Substitutions in an antibody Fv against a RelE-family toxin

The target, the RelE-family toxin of a Campylobacterales toxin-antitoxin system: MSYEVNVVDEFKKDVKKLFKKYKSIKGDILELIEVLEEDYSVGIHLGNDLYKIRVKNSDVGGKSGGYRVIYYTKLSNNSVYLLTIYSKTQKENIDVKILQPIIDKLNKVVDGEG

The starting antibody Fv: VH: QVQLVQSGAEVKKPGSSVKVSCKASGGSISTNPTSWVRQAPGQGLEWMGGIIPLFDELNYAQKFQGRVTITADESTSTAYMELSSLRSEDTAVYYCARLRVTRNFNIRMAVWGQGTMVTVSS VL: QSVLTQPPSVSGAPGQRVTISCTGGNSNIGAGNDVHWYQQLPGAAPKLLIYGNDKRPSGVPDRFSGSQSGTSASLAITGLQADDEADYYCQSNELGKLILFFGGGTQLTVL

Computed backbone of the complex, before any changes:
Amino acid sequence: MSYEVNVVDEFKKDVKKLFKKYKSIKGDILELIEVLEEDYSVGIHLGNDLYKIRVKNSDVGGKSGGYRVIYYTKLSNNSVYLLTIYSKTQKENIDVKILQPIIDKLNKVVDGEG
Amino acid sequence: QVQLVQSGAEVKKPGSSVKVSCKASGGSISTNPTSWVRQAPGQGLEWMGGIIPLFDELNYAQKFQGRVTITADESTSTAYMELSSLRSEDTAVYYCARLRVTRNFNIRMAVWGQGTMVTVSS
Amino acid sequence: QSVLTQPPSVSGAPGQRVTISCTGGNSNIGAGNDVHWYQQLPGAAPKLLIYGNDKRPSGVPDRFSGSQSGTSASLAITGLQADDEADYYCQSNELGKLILFFGGGTQLTVL
Repeated sequence: MSYEVNVVDEFKKDVKKLFKKYKSIKGDILELIEVLEEDYSVGIHLGNDLYKIRVKNSDVGGKSGGYRVIYYTKLSNNSVYLLTIYSKTQKENIDVKILQPIIDKLNKVVDGEG
Repeated sequence: QVQLVQSGAEVKKPGSSVKVSCKASGGSISTNPTSWVRQAPGQGLEWMGGIIPLFDELNYAQKFQGRVTITADESTSTAYMELSSLRSEDTAVYYCARLRVTRNFNIRMAVWGQGTMVTVSS
Repeated sequence: QSVLTQPPSVSGAPGQRVTISCTGGNSNIGAGNDVHWYQQLPGAAPKLLIYGNDKRPSGVPDRFSGSQSGTSASLAITGLQADDEADYYCQSNELGKLILFFGGGTQLTVL
């Protein structure tokens, strides 16, 4: 089964910030998208249709470091939404409650329009 | 597997514009980077430009700068290429292609549309 | 001219081996940019044949192979068949940028 992977504006903003330091981030994200198109469940389930996944940072040598991506699944329309990305060295944990306004906005647009 | 389906052939007069569509099946256009390539009769492949919607990245080959506009419509999973001020030498087959971007930002054209013949005749 | 240079034509007999070269410079292939290859059969859209210098997509037979050394890349076709008669293009991009460029193309004739 193939899933439609989408991004929200907040994710795009996060990528822009990280790109200033990590020039290969775009390739790393496109590789992740390819994986999620095939199987949304490869990440760690956080509850409430949220997942967290580690993404290799190609600009950092060795196995230390990397990105974290939190994504939301809306299986009723066969879709995955990338909500935020951050570097492990900048944050250890993220409070998923800060994502709730993003999820609410997303669902209002998707449900209201369609 | 993603398929790219392009709009049909067009016959245009010099000085007009053409807008070719490229609909992706099986994936979101916002996450499917797209480039446009043309091929005049008997000639080689010529890259025109591309768009990576995820990163708001858009670039054109210098030859077409000022005449080409590439856009994407996420709601319909469709990319567009518009070429203005058409001349007879713009007669060509126009292809869309889905890009794959890998580490170190190496870019290939993984899937191609069927092509759209645009004929510019006086 | 083209950033990437290919011979305009090559030929071979059925069963033979042919190679097609793609020569760039120190700022592209010599800087480590990948080279990709496309086959265009008569009247058809191009299709990806080799990517990342030497990798084959699913469904491409192993008699097609690619290599890279220095500022040049090469496509090799062994066990040449009549259906291999096509145009072949190499392609790369400017390092770190959405700026793509093709070689001029090579017409393969199977005699």

Antibody residues carry H: or L: for the heavy or light chain and are numbered sequentially along each; target residues have no prefix. Every structure here, and every verdict on whether binding improves, weakens or holds, comes from computation and not from measurement.

The site is a strand running from Glu4 to Val7 and the helices beside it. Val7, Val15, Ile29, Leu30 and Ile33 form a hydrophobic patch, covered by the heavy-chain loops. At its edge, Glu31, Glu34 and Glu37 pair with three arginines of CDR-H3. The starting Fv is our first working design.

Trial 1 changes H:Ser30 to Lys, H:Thr31 to Ser, H:Phe55 to Pro and H:Phe105 to Leu. H:Phe55, in CDR-H2, lies against Val15, Lys26, Ile29 and Leu30. H:Thr31, in CDR-H1, hydrogen-bonds to the Val5 backbone and touches Ile33, while H:Ser30 and H:Phe105 only graze Val5 and Lys26, respectively. The variant ranks far lower and yields no reliable model of the complex. Losing the H:Phe55 ring is the obvious suspect, but four simultaneous changes cannot be untangled.

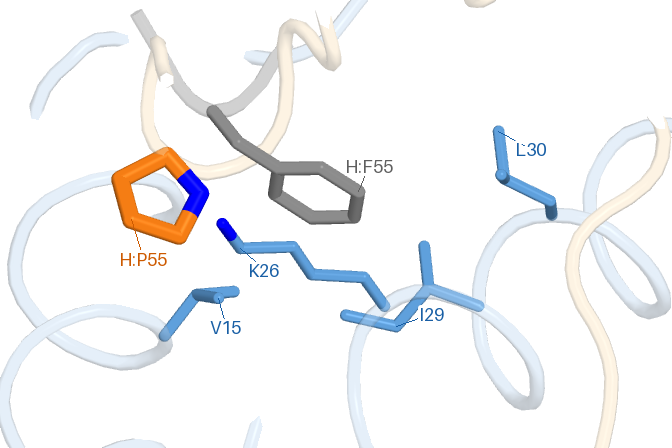
H:Phe55 to Pro beside Val15, Lys26, Ile29 and Leu30, with the old side chain gray, the new one orange and target residues blue. Throughout, dashed lines are the polar contacts of just the one model drawn; the description keeps to bonds found in a majority of the models.

In trial 2 we have H:Leu54 to Ser, H:Phe55 to Tyr, H:Asp56 to Thr and H:Thr102 to Ser. H:Leu54 rests on Val7, next to H:Phe55 on the patch; H:Asp56 has no consistent partner, and H:Thr102 brushes Gly27. This set comes out far behind in the prediction, its placement uncertain. Putting two hydroxyls near a nonpolar surface may be costly, since they need hydrogen-bond partners once buried.

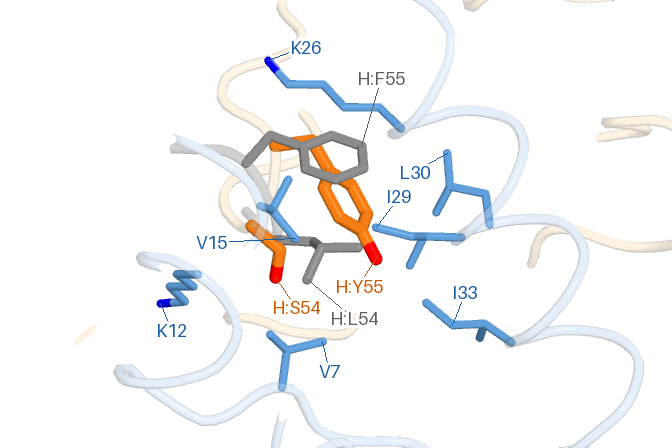
H:Phe55 to Tyr and H:Leu54 to Ser, with Val7, Val15, Lys26, Ile29 and Leu30.

Trial 3 combines H:Gly27 to Asn, H:Pro33 to Lys and H:Phe55 to Met. The glycine skims Glu4, and both the proline and the phenylalanine contact Leu30. Together these are expected to hurt badly. There is no trustworthy structure to inspect, but a charge and a flexible chain plausibly cover Leu30 less well than two rings.

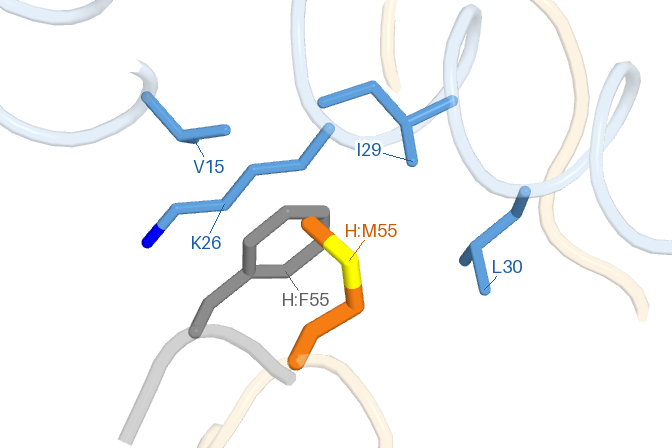
H:Phe55 to Met among Val15, Lys26, Ile29 and Leu30.

Trial 4 is a single substitution, H:Leu54 to Ile, at the contact with Val7. It ranks lower, and the binding mode becomes uncertain. Size and hydrophobicity are preserved, so the branch nearer the backbone may fit poorly in the loop as it stands.

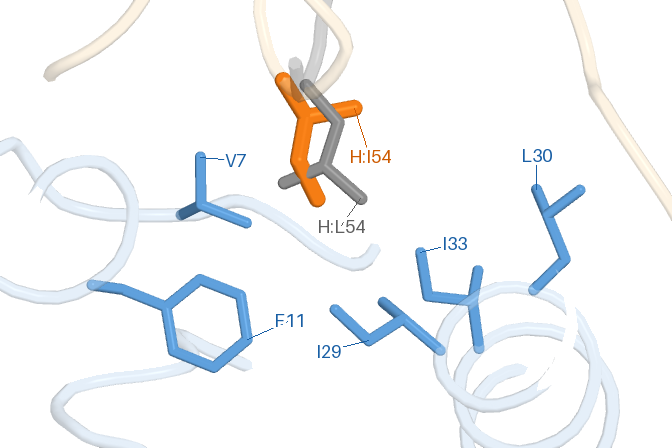
H:Leu54 to Ile, with Val7, Phe11, Ile29, Leu30 and Ile33.

Trial 5 changes the same neighbor of Val7, H:Leu54 to Phe. It comes out behind, again without a dependable model. Both results suggest that shape matters here as well as hydrophobicity.

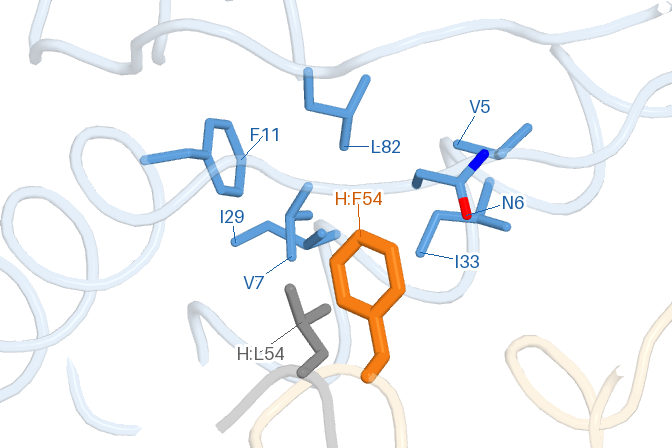
H:Leu54 to Phe near Val5, Asn6, Val7, Phe11, Ile29 and Ile33.

Trial 6 brings H:Thr31 to Tyr, H:Leu54 to Thr, H:Arg98 to Gln and H:Phe105 to Ile. The first two sit on Val5, Ile33 and Val7, H:Arg98 forms a salt bridge with Glu37, and H:Phe105 just reaches Lys26. The combination ranks far lower and cannot be placed with confidence. Crowding at the strand, less hydrophobic cover and the lost charge could each contribute.

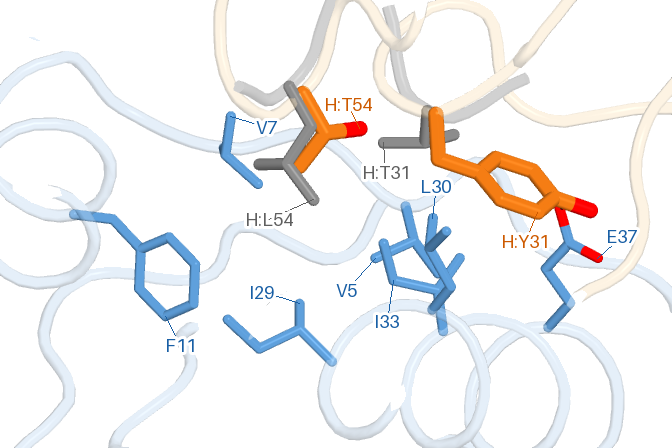
H:Thr31 to Tyr and H:Leu54 to Thr, with Val5, Val7, Ile33 and Glu37.

Trial 7 changes only H:Gly27 to Lys, where CDR-H1 passes Glu4. The ranking is essentially unchanged, and the starting Fv remains the working design. The lysine makes glancing contact with Ser2 and Glu4 but no salt bridge, so it probably stays mostly in solvent.

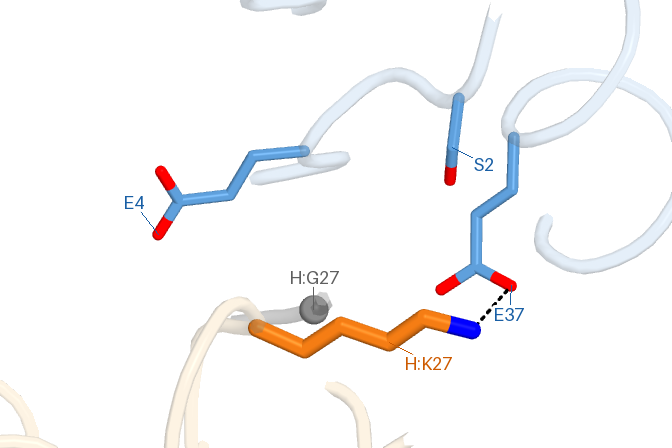
H:Gly27 to Lys, with Ser2, Glu4 and Glu37.

Trial 8 is H:Thr102 to Asn, at the CDR-H3 position that brushes Gly27. It comes out far ahead in the prediction and joins the working design. The asparagine itself only grazes Gly27 and Glu31. Elsewhere, H:Arg100 adds a salt bridge to Glu37, and H:Ser28 stops packing against Glu4. The benefit may be indirect, through the way the loop presents its arginines, as the local contacts do not explain its size.

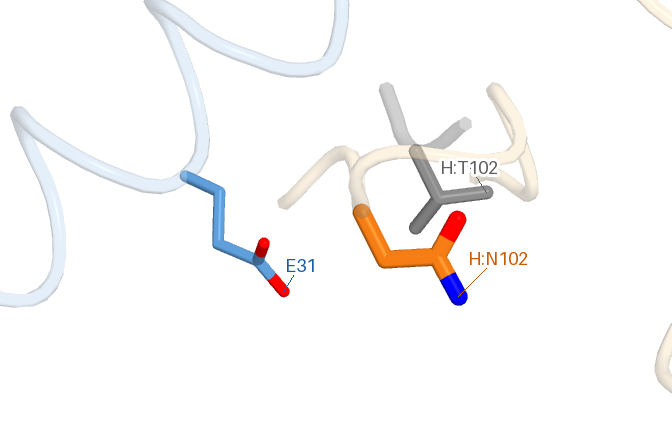
H:Thr102 to Asn beside Glu31.

Trial 9 introduces H:Thr31 to Val, H:Pro53 to Leu, L:Asp54 to Ser and L:Leu95 to Lys. Only H:Thr31 has steady target contacts, with the Val5 backbone and Ile33. The set is expected to help, and all four substitutions are carried forward. Valine gives up the hydrogen bond but nestles against Asn6, Val7 and Ile33, while the other three stay off the target. Nearby, H:Asn32 gains a hydrogen bond to Glu37 and H:Ser28 settles back onto Glu4. Better nonpolar packing by the valine is a reasonable explanation, though it is not tested alone.

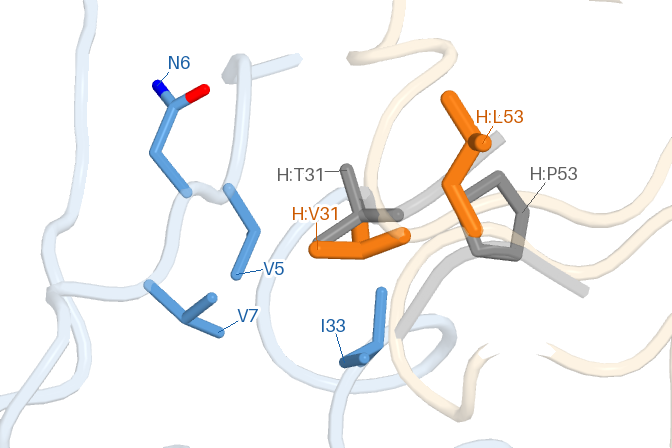
H:Thr31 to Val and H:Pro53 to Leu, with Val5, Asn6, Val7 and Ile33.

Trial 10 changes H:Phe105 to Tyr, a ring that now lies against Lys26 and Gly27. The result ranks far lower than the working design. Tyrosine keeps both partners, so the contacts leave the drop unexplained; perhaps the hydroxyl is poorly accommodated in these particular surroundings.

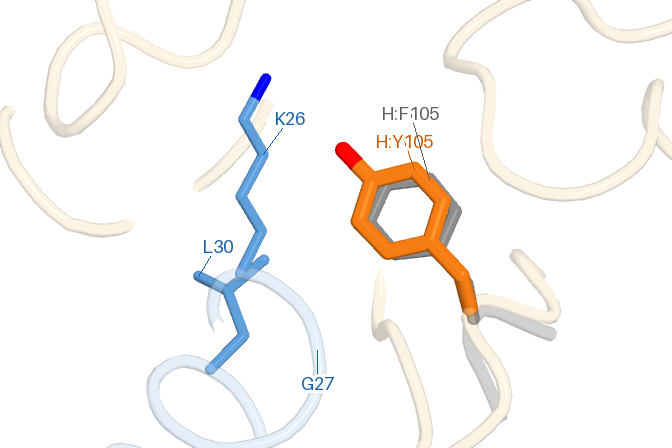
H:Phe105 to Tyr, with Lys26, Gly27 and Leu30.

Trial 11 makes four substitutions: H:Gly27 to Pro, H:Val31 to Ile, H:Arg100 to Lys and H:Asn102 to Ser. The valine contacts Asn6, Val7 and Ile33, the arginine bridges Glu34 and Glu37, and the other two touch the target lightly. This comes out far behind. The Fv shifts, leaving H:Ile31 with only Val7 and H:Lys100 with only Glu37. H:Arg103 picks up Glu34, but H:Pro33 leaves Leu30. Lysine may be less able than arginine's broad guanidinium to span two carboxylates, although any of the four could drive the shift.

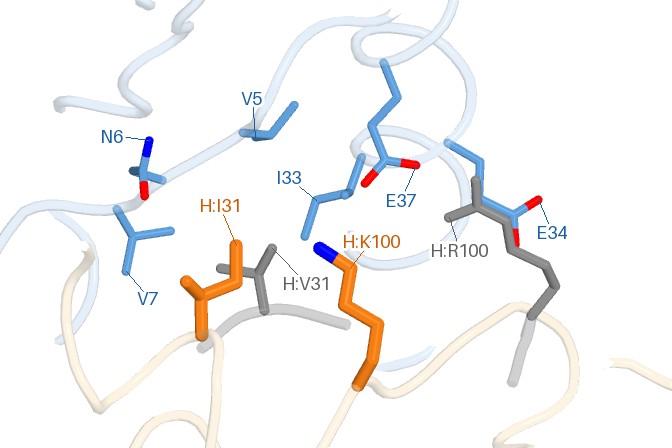
H:Val31 to Ile and H:Arg100 to Lys, with Asn6, Val7, Ile33, Glu34 and Glu37.

In trial 12 the changes are H:Leu54 to Ile, H:Phe55 to Met and H:Arg103 to Thr. The first two cover the hydrophobic patch, while H:Arg103 contacts Glu31, lies against the like-charged Lys56 and hydrogen-bonds to Ser58. The trio is expected to hurt greatly. Isoleucine keeps Val7, but methionine misses Leu30. Threonine touches Asp28 and hydrogen-bonds to Glu31 without reaching Lys56 or Ser58, and CDR-H1 loses hydrogen bonds to Asn6 and Glu37. The missing ring and the shorter reach may both count.

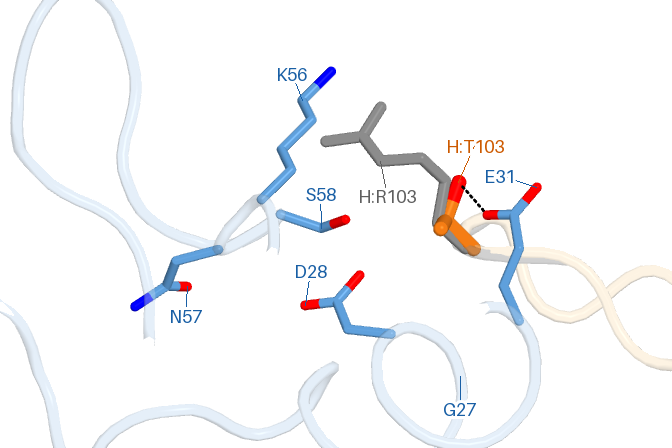
H:Arg103 to Thr, with Asp28, Glu31, Lys56 and Ser58.

Trial 13 takes H:Gly27 to Arg, H:Phe55 to Tyr and H:Arg100 to Asp. The glycine skims Glu4 and Glu37, the phenylalanine sits on the patch, and the arginine pairs with Glu34 and Glu37. The variant ranks far lower, with no reliable placement. An aspartate facing two glutamates should be repelled, though the other changes may add to the cost.

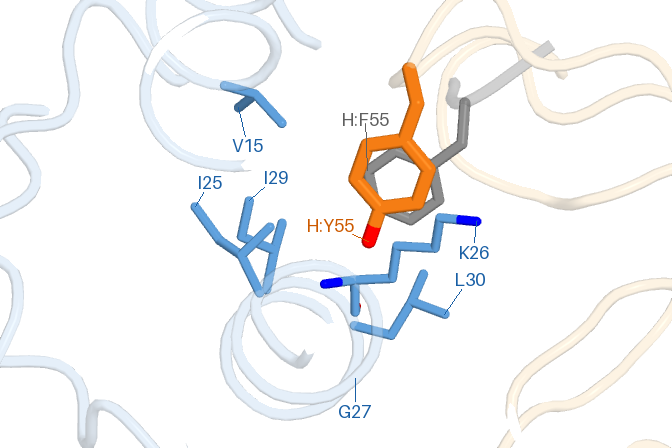
H:Phe55 to Tyr among Val15, Lys26, Ile29 and Leu30.

Trial 14 combines H:Ile52 to Leu, H:Leu54 to Ile and H:Phe105 to Tyr. H:Ile52 grazes Leu30, H:Leu54 rests on Val7, and H:Phe105 meets Lys26 and Gly27. The combination ranks higher and becomes the working design. H:Leu52 has no steady contact, H:Ile54 keeps Val7, and H:Tyr105 lies against Lys26 and Leu30. H:Arg98 gains a salt bridge to Glu4, and H:Ser28 trades packing there for a backbone hydrogen bond. Against that, H:Pro33 leaves Leu30, H:Asn32 loses Glu37, and H:Glu74 approaches the like-charged Asp9.

Two of these substitutions rank lower on their own, H:Ile54 in the starting Fv and H:Tyr105 in this very background. Their value therefore seems to depend on their neighbors, perhaps through joint repacking around Leu30.

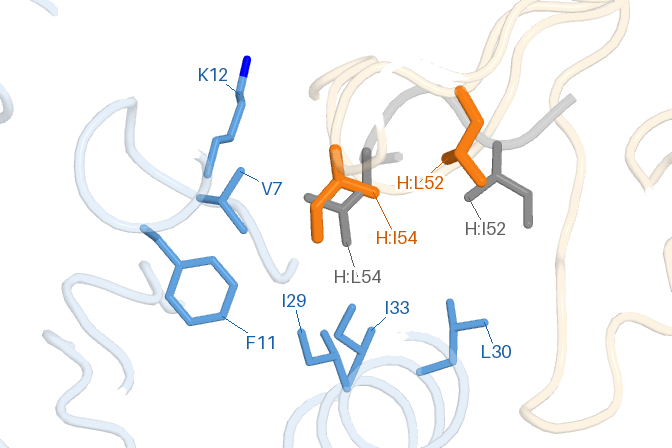
H:Leu54 to Ile and H:Ile52 to Leu, with Val7, Phe11, Ile29, Leu30 and Ile33.

The best design overall is that of trial 14, which comes out far ahead of the start and has a confidently predicted interface. It carries H:Val31, H:Leu52, H:Leu53, H:Ile54, H:Asn102, H:Tyr105, L:Ser54 and L:Lys95.

Its sequence: VH: QVQLVQSGAEVKKPGSSVKVSCKASGGSISVNPTSWVRQAPGQGLEWMGGILLIFDELNYAQKFQGRVTITADESTSTAYMELSSLRSEDTAVYYCARLRVNRNYNIRMAVWGQGTMVTVSS VL: QSVLTQPPSVSGAPGQRVTISCTGGNSNIGAGNDVHWYQQLPGAAPKLLIYGNSKRPSGVPDRFSGSQSGTSASLAITGLQADDEADYYCQSNEKGKLILFFGGGTQLTVL

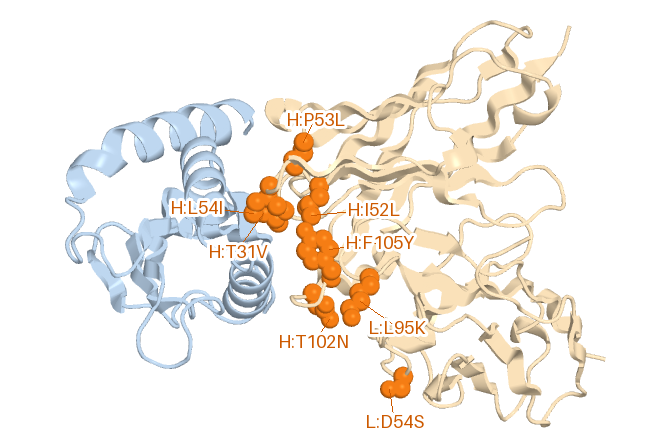
The final complex, with the target pale blue, the Fv pale orange and side chains that differ from the start as orange spheres.

For this target, the predictions favor a closely fitted hydrophobic center: H:Phe55 against Val15, Lys26, Ile29 and Leu30, aliphatic side chains at H:31 and H:54 over Val7, and H:Val101 on Leu30. Around it they favor long, positive side chains facing the acids, with H:Arg98 at Glu4, H:Arg100 at Glu37 and H:Arg103 at Asp28 and Glu31. Asparagine at H:102 is the one gain traced to a single substitution. In the final model, H:Ser28 and H:Ser30 also hydrogen-bond to Asn6, while H:Asp56 and the framework residue H:Glu74 pair with Lys16 and Lys12.

The predictions disfavor replacing H:Phe55 or the interface arginines, and putting small polar residues at H:54, though that evidence comes entirely from combined changes. Phenylalanine at H:54 is also disfavored. Isoleucine at H:54 and tyrosine at H:105 come out ahead only together with leucine at H:52, so those three are best treated as a set.